# Reading a nanobody interface, substitution by substitution

The starting design is a nanobody (VHH) that sits across a helix and a strand of its target, a heavy metal transport/detoxification protein from Planomonospora sphaerica. All structures and binding outcomes here are computed, not measured.

Target sequence: MRRRKHITTTTVYTFAGMTCRGCARTATAALDMLGTVREVTVDLPTGQATVVSDGPLPANQVADAVRRAGYELTTLRS

Starting nanobody, numbered sequentially along the chain: QVQLVESGGGSVQAGGSLRLSCAASGVTGSIFNIGWFRQAPGKQREFVAAIDSFIGPLYYADSVKGRFTITRDNAKNTMYLQMDSLKPEDTAVYYCNARIEESGYTTYKYWGQGTQVTVSS

Computed backbone of the complex, before any changes:
Amino acid sequence: MRRRKHITTTTVYTFAGMTCRGCARTATAALDMLGTVREVTVDLPTGQATVVSDGPLPANQVADAVRRAGYELTTLRS
Amino acid sequence: QVQLVESGGGSVQAGGSLRLSCAASGVTGSIFNIGWFRQAPGKQREFVAAIDSFIGPLYYADSVKGRFTITRDNAKNTMYLQMDSLKPEDTAVYYCNARIEESGYTTYKYWGQGTQVTVSS
Repeated sequence: MRRRKHITTTTVYTFAGMTCRGCARTATAALDMLGTVREVTVDLPTGQATVVSDGPLPANQVADAVRRAGYELTTLRS
Repeated sequence: QVQLVESGGGSVQAGGSLRLSCAASGVTGSIFNIGWFRQAPGKQREFVAAIDSFIGPLYYADSVKGRFTITRDNAKNTMYLQMDSLKPEDTAVYYCNARIEESGYTTYKYWGQGTQVTVSS
């Protein structure tokens, strides 16, 4: 692993219904179930989370995790 | 400097119980969540459970639901994982982790060194 560069991926997700700090906490905790999420920056006015991860996040796993928190993603297909 | 220290690992017969502890120190920001992952030899690290400091228990992996309970002791600033009805498949190194807000709305993940849990048939 050290021989190859650590590849980080930055992805912006839009969470329909993420409008408060409590919502940000549960949405972030849902993403954390994937195990490779390093940094999360939340912008509540837009409902967006900028996520830095160890490599690409599997789209279906992100969607499933976010639904467990009660949200739907709008950026997985764009 | 944030440090997470796990304890309580060990060896136990199938059907037995263990309680893992995670003590956090050096925390100056807001804690978003604390949780557990585990990694068996030759396998990918997998999620076990998470607890929010304000909301309480949030998520459990399907494989541990009904057997594991995550709790927090506010008086000791320590998080616990009670593991009951242990199976050989639960054998792994268990890692404590915490997500902590450091600036603005940006949060960062921190990890402990791990504690070994071994469940014998």

The binder's CDR3 loop pairs backbone to backbone with the target strand from Arg38 to Val42. CDR1 and CDR2 lie on the target helix bearing Arg25, Ala29, Asp32 and Met33, while framework residues Phe37 and Phe47 rest on Met33. Each candidate is made from the running best and compared with it.

## 1. S53I, G104E, Y105G and T107S

Is this variant, altered in CDR2 and CDR3, predicted to be the better binder?

Prediction: Yes, and it becomes the running best, with all four substitutions.

Binder Glu104 adds a salt bridge to target Arg21, while Gly105 gives up the tyrosine's packing there but keeps its backbone bond to target Val42. Ser107 retains backbone pairing with target Val40, losing the threonine's additional hydrogen bond. Ile53 makes no lasting contact. The new charge pair may help, but no substitution can be credited alone.

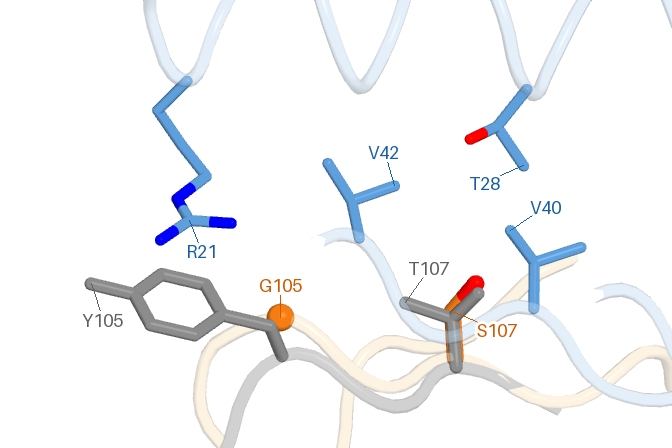
Y105G and T107S with target Arg21, Thr28, Val40 and Val42; old side chains are gray, new ones orange and target residues blue. These views use one predicted model apiece and draw its polar contacts as dashes; a bond that most other predictions lack is treated as absent in the text.

## 2. N33L

Is N33L, in CDR1, harmful or helpful?

Prediction: Neither, apparently, so Asn33 stays.

Leucine packs against target Ala29 as asparagine does, but cannot hydrogen-bond to target Asp32. That bond seems dispensable here.

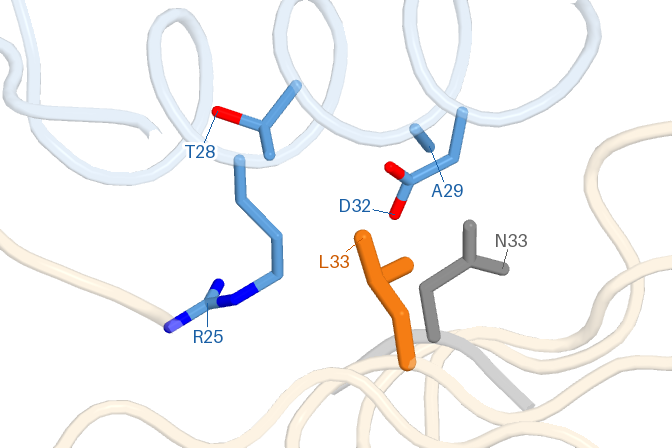
N33L with target Arg25, Thr28, Ala29 and Asp32.

## 3. S107G

True or false: the S107G variant, altered in CDR3, would outperform the running best.

Prediction: False, it would fall far short.

Binder Ser107 pairs with the backbone of target Val40; with glycine, no reliable pose emerges. Glycine could make the same bond, so its flexibility may be unsettling the strand.

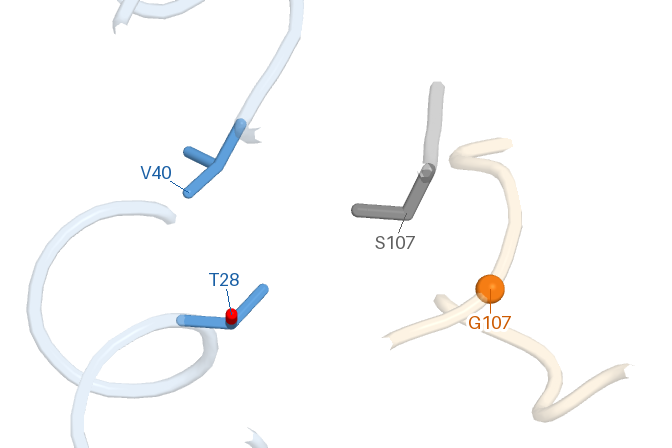
S107G with target Thr28 and Val40.

## 4. S107Y

How would you characterise the impact of S107Y on the bound state?

Prediction: It is strongly destabilised.

The modelling cannot place this binder with confidence. An aromatic ring may be too bulky where serine pairs with target Val40.

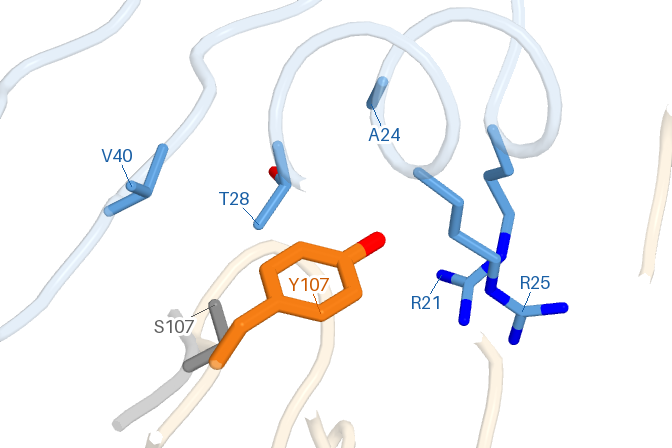
S107Y with target Arg21, Ala24, Arg25, Thr28 and Val40.

## 5. F32H, R99K, E101K and S107T

Is binding preserved, improved or reduced following these CDR1 and CDR3 substitutions?

Prediction: Greatly reduced.

In the running best, binder Phe32 packs on target Arg25 and Thr28, Arg99 bridges to target Asp32, and Glu101 to target Arg25. The variant has no dependable pose. Lys101 would bring positive charge toward an arginine, a plausible cost, while Thr107 merely restores the starting residue. The individual effects remain unresolved.

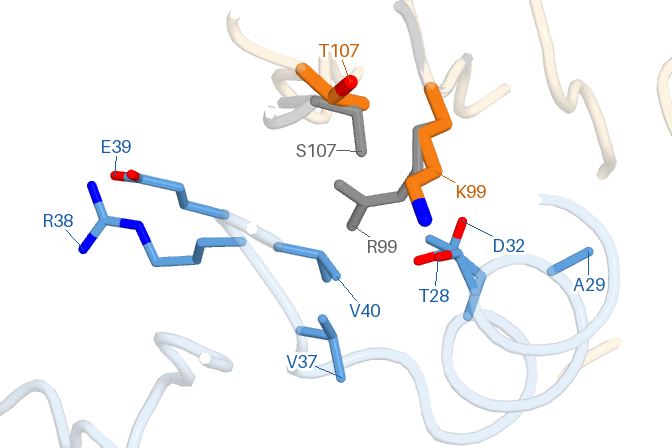
R99K and S107T, with the variant laid onto the earlier pose, beside target Thr28, Asp32, Val37, Arg38 and Val40.

## 6. E101D, E104P, S107D and Y108R

Do these CDR3 substitutions give the better predicted binder?

Prediction: No, a far worse one.

Binder Asp101 keeps the salt bridge to target Arg25. However, Pro104 loses the bridge to target Arg21, Asp107 the pairing with Val40, and Arg108 the packing on Glu39. The pose shifts, and binder Arg99 loses part of its hold. Disturbed strand pairing may contribute, though no single cause is isolated.

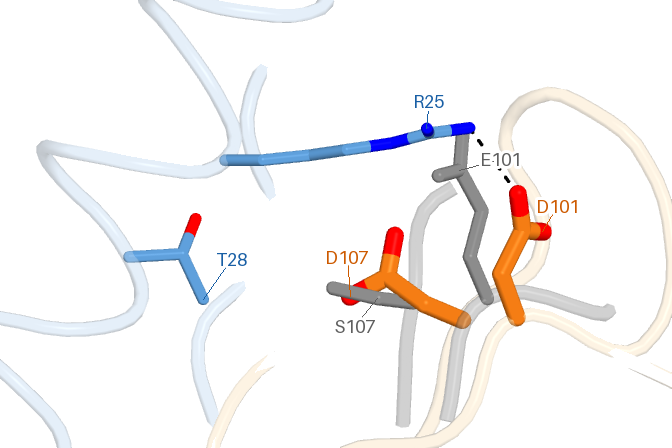
S107D and E101D, with the old binder laid onto the new pose, beside target Arg25 and Thr28.

## 7. S107W

Does S107W help or harm?

Prediction: It harms, apparently by a wide margin.

Tryptophan keeps the backbone bond to target Val40 and adds packing on Ala24, Arg25, Thr28 and Val42. Yet binder Phe37 loses target Met33 and Leu34, and binder Glu104 loses its salt bridge. The large ring seems to gain local contact at the expense of the wider fit.

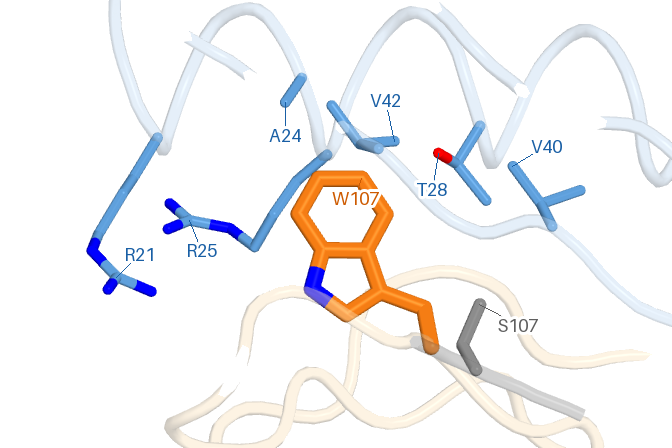
S107W with target Ala24, Arg25, Thr28, Val40 and Val42.

## 8. Y59W

True or false: the Y59W variant, altered in CDR2, would outperform the running best.

Prediction: True, and Trp59 is carried forward.

In the running best, binder Tyr59 packs only on target Met33. Tryptophan also reaches Ala29, Ala30 and Arg68. Its broader ring probably covers this largely nonpolar helical patch more fully.

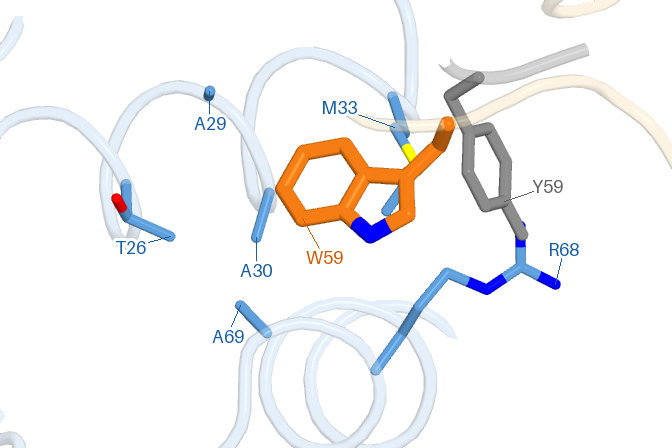
Y59W with target Ala29, Ala30, Met33 and Arg68.

## 9. W59Q

What does W59Q do to the bound state?

Prediction: It destabilises it severely.

Glutamine retains only target Met33, which binder Phe37 stops touching. Binder Glu101 also switches from target Arg21 to Arg25. A flexible, polar side chain seems a poor replacement for the ring.

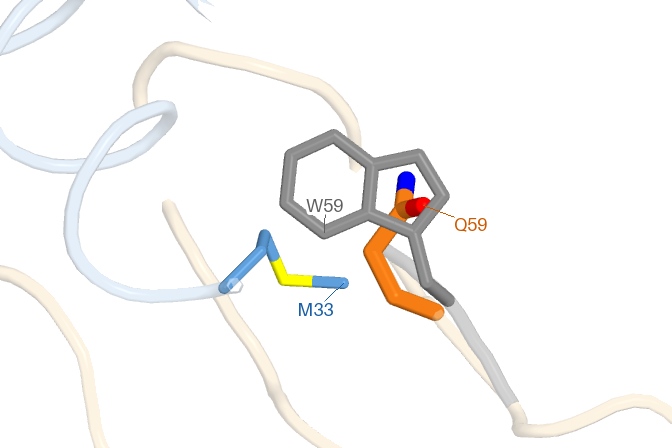
W59Q, with the old binder laid onto the new pose, beside target Met33.

## 10. W59S

Is binding preserved, improved or reduced following W59S?

Prediction: Reduced.

Serine makes no persistent contact with the patch tryptophan covers. Binder Phe32 gains packing on target Thr28 and Asn33 a hydrogen bond to target Asp32, apparently without compensating. The contacts do not explain why serine costs less than glutamine.

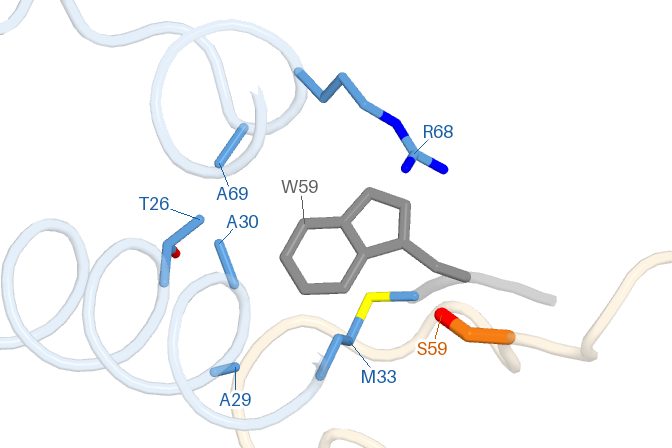
W59S with target Ala29, Ala30, Met33 and Arg68.

## 11. F32L

Is the F32L variant, altered in CDR1, predicted to be the better binder?

Prediction: Yes, and Leu32 joins the running best.

Both side chains pack on target Arg25, so an aromatic ring seems unnecessary. Neighbouring binder Asn33 regains its hydrogen bond to target Asp32, but that bond seemed dispensable in candidate 2. Leucine may simply fit better; the contacts leave the reason open.

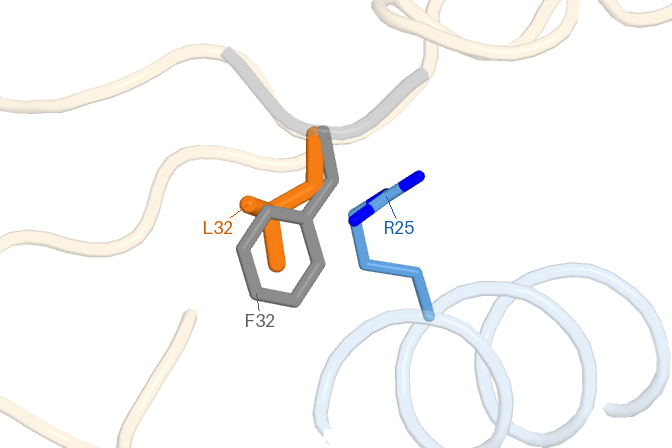
F32L with target Arg25.

## 12. R99N

Is R99N, in CDR3, harmful or helpful?

Prediction: Very harmful, apparently.

Binder Arg99 packs on target Thr28, forms a salt bridge with Asp32, and hydrogen-bonds to the backbone of Val37 and Arg38. With asparagine, the pose becomes uncertain. A short, neutral side chain probably cannot span helix and strand this way.

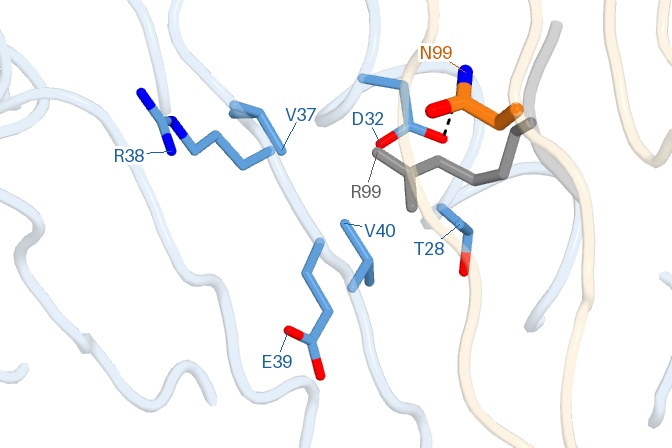
R99N with target Thr28, Asp32, Val37 and Arg38.

## 13. N33R

True or false: the N33R variant would outperform the running best.

Prediction: False, it would underperform badly.

Arginine packs on target Ala29 and Asp32, but loses asparagine's hydrogen bond and forms no salt bridge. Binder Asp52 loses its bridge to target Arg25, and Trp59 its contact with target Ala30. Since leucine is tolerated, arginine's length or charge is the likelier problem, particularly as binder Arg99 and Lys109 already serve Asp32.

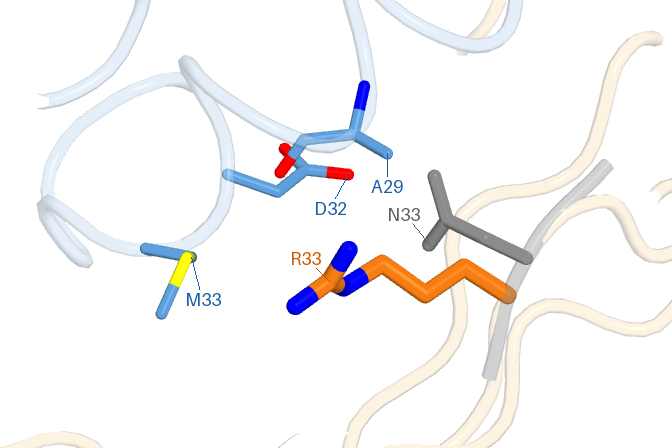
N33R with target Ala29, Asp32 and Met33.

## 14. L58F, W59G, E104Q and K109Q

How do these CDR2 and CDR3 substitutions affect the bound state?

Prediction: It is greatly destabilised.

Binder Phe58 packs on target Ala29 and Met33, improving on leucine's marginal contact, but Gly59 abandons tryptophan's patch. Gln104 loses a faint contact with target Arg21. Gln109 keeps its backbone bond to target Arg38 but loses lysine's packing and salt bridge to Asp32. Removing Trp59 probably contributes, given the earlier candidates, though the blame cannot be divided.

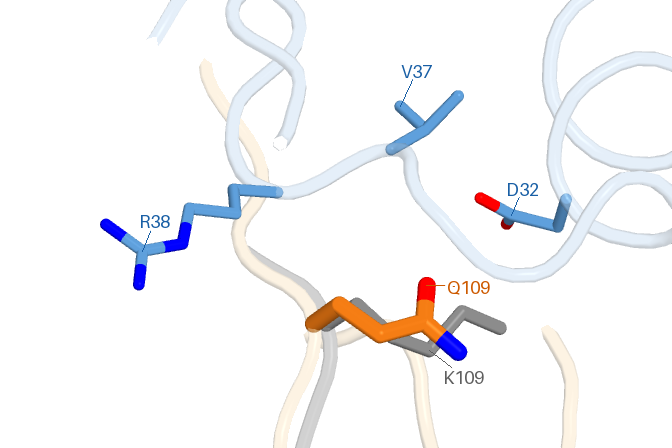
K109Q with target Asp32, Val37 and Arg38.

## 15. L32Y, F54V, S107R and Y108W

Is binding preserved, improved or reduced following these substitutions across all three CDRs?

Prediction: Sharply reduced.

In the running best, binder Leu32 and Phe54 pack on target Arg25, while Ser107 and Tyr108 meet target Val40 and Glu39. No convincing arrangement is found for the variant. Bulk at position 107 is a suspect, but the other substitutions are untested alone.

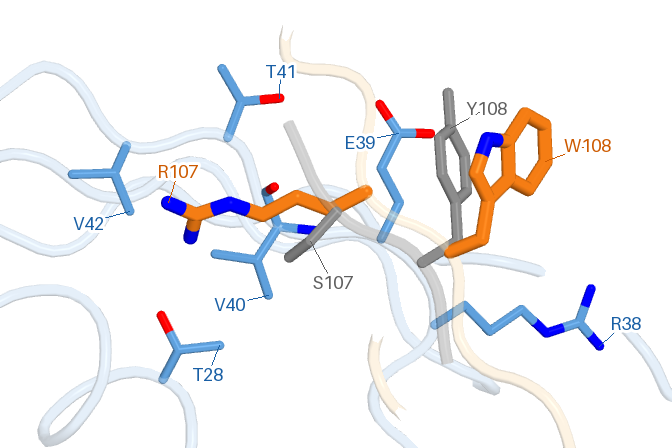
S107R and Y108W, with the variant laid onto the earlier pose, beside target Thr28, Arg38, Glu39, Val40 and Val42.

## 16. S107N

Is the S107N variant predicted to be the better binder?

Prediction: No, far worse.

Asparagine keeps serine's backbone bond to target Val40, so the contacts do not explain the drop. Even this modest side chain may be the wrong shape for the site.

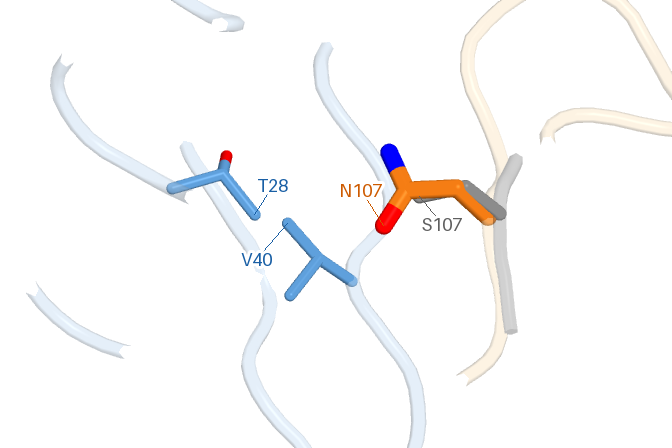
S107N with target Thr28 and Val40.

## What this target wants from a binder

The overall best is candidate 11, carrying F32L, S53I, Y59W, G104E, Y105G and T107S. It has a confidently modelled interface and is predicted to bind far better than the start.

Final sequence: QVQLVESGGGSVQAGGSLRLSCAASGVTGSILNIGWFRQAPGKQREFVAAIDIFIGPLWYADSVKGRFTITRDNAKNTMYLQMDSLKPEDTAVYYCNARIEESEGTSYKYWGQGTQVTVSS

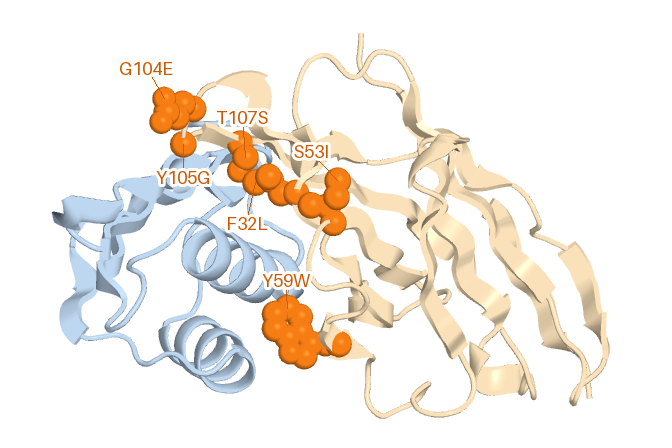
The final complex, with the target pale blue, the binder pale orange and side chains that differ from the start as orange spheres.

Along the target strand, the predictions favor backbone pairing through binder positions 105, 107 and 109, with a small hydroxyl-bearing residue at 107. Serine is retained there and threonine serves in the starting design, whereas glycine, asparagine, tyrosine and tryptophan each fare far worse.

On the target helix, they favor a broad aromatic at binder position 59, preferably tryptophan, over target Ala29, Ala30 and Met33, and leucine at binder position 32 against target Arg25. Framework Phe37 and Phe47 complete the packing on Met33.

The favored design also matches charges: binder Arg99 and Lys109 meet target Asp32, while binder Asp52 and Glu101 meet target Arg25 and Arg21. Of these, only Arg99 is tested alone, and its reach and charge appear important.

The predictions argue against bulk at 107, small or polar replacements at 59, a short neutral residue at 99 and arginine at 33. Added contacts seem worthwhile only when the rest of the interface stays in place.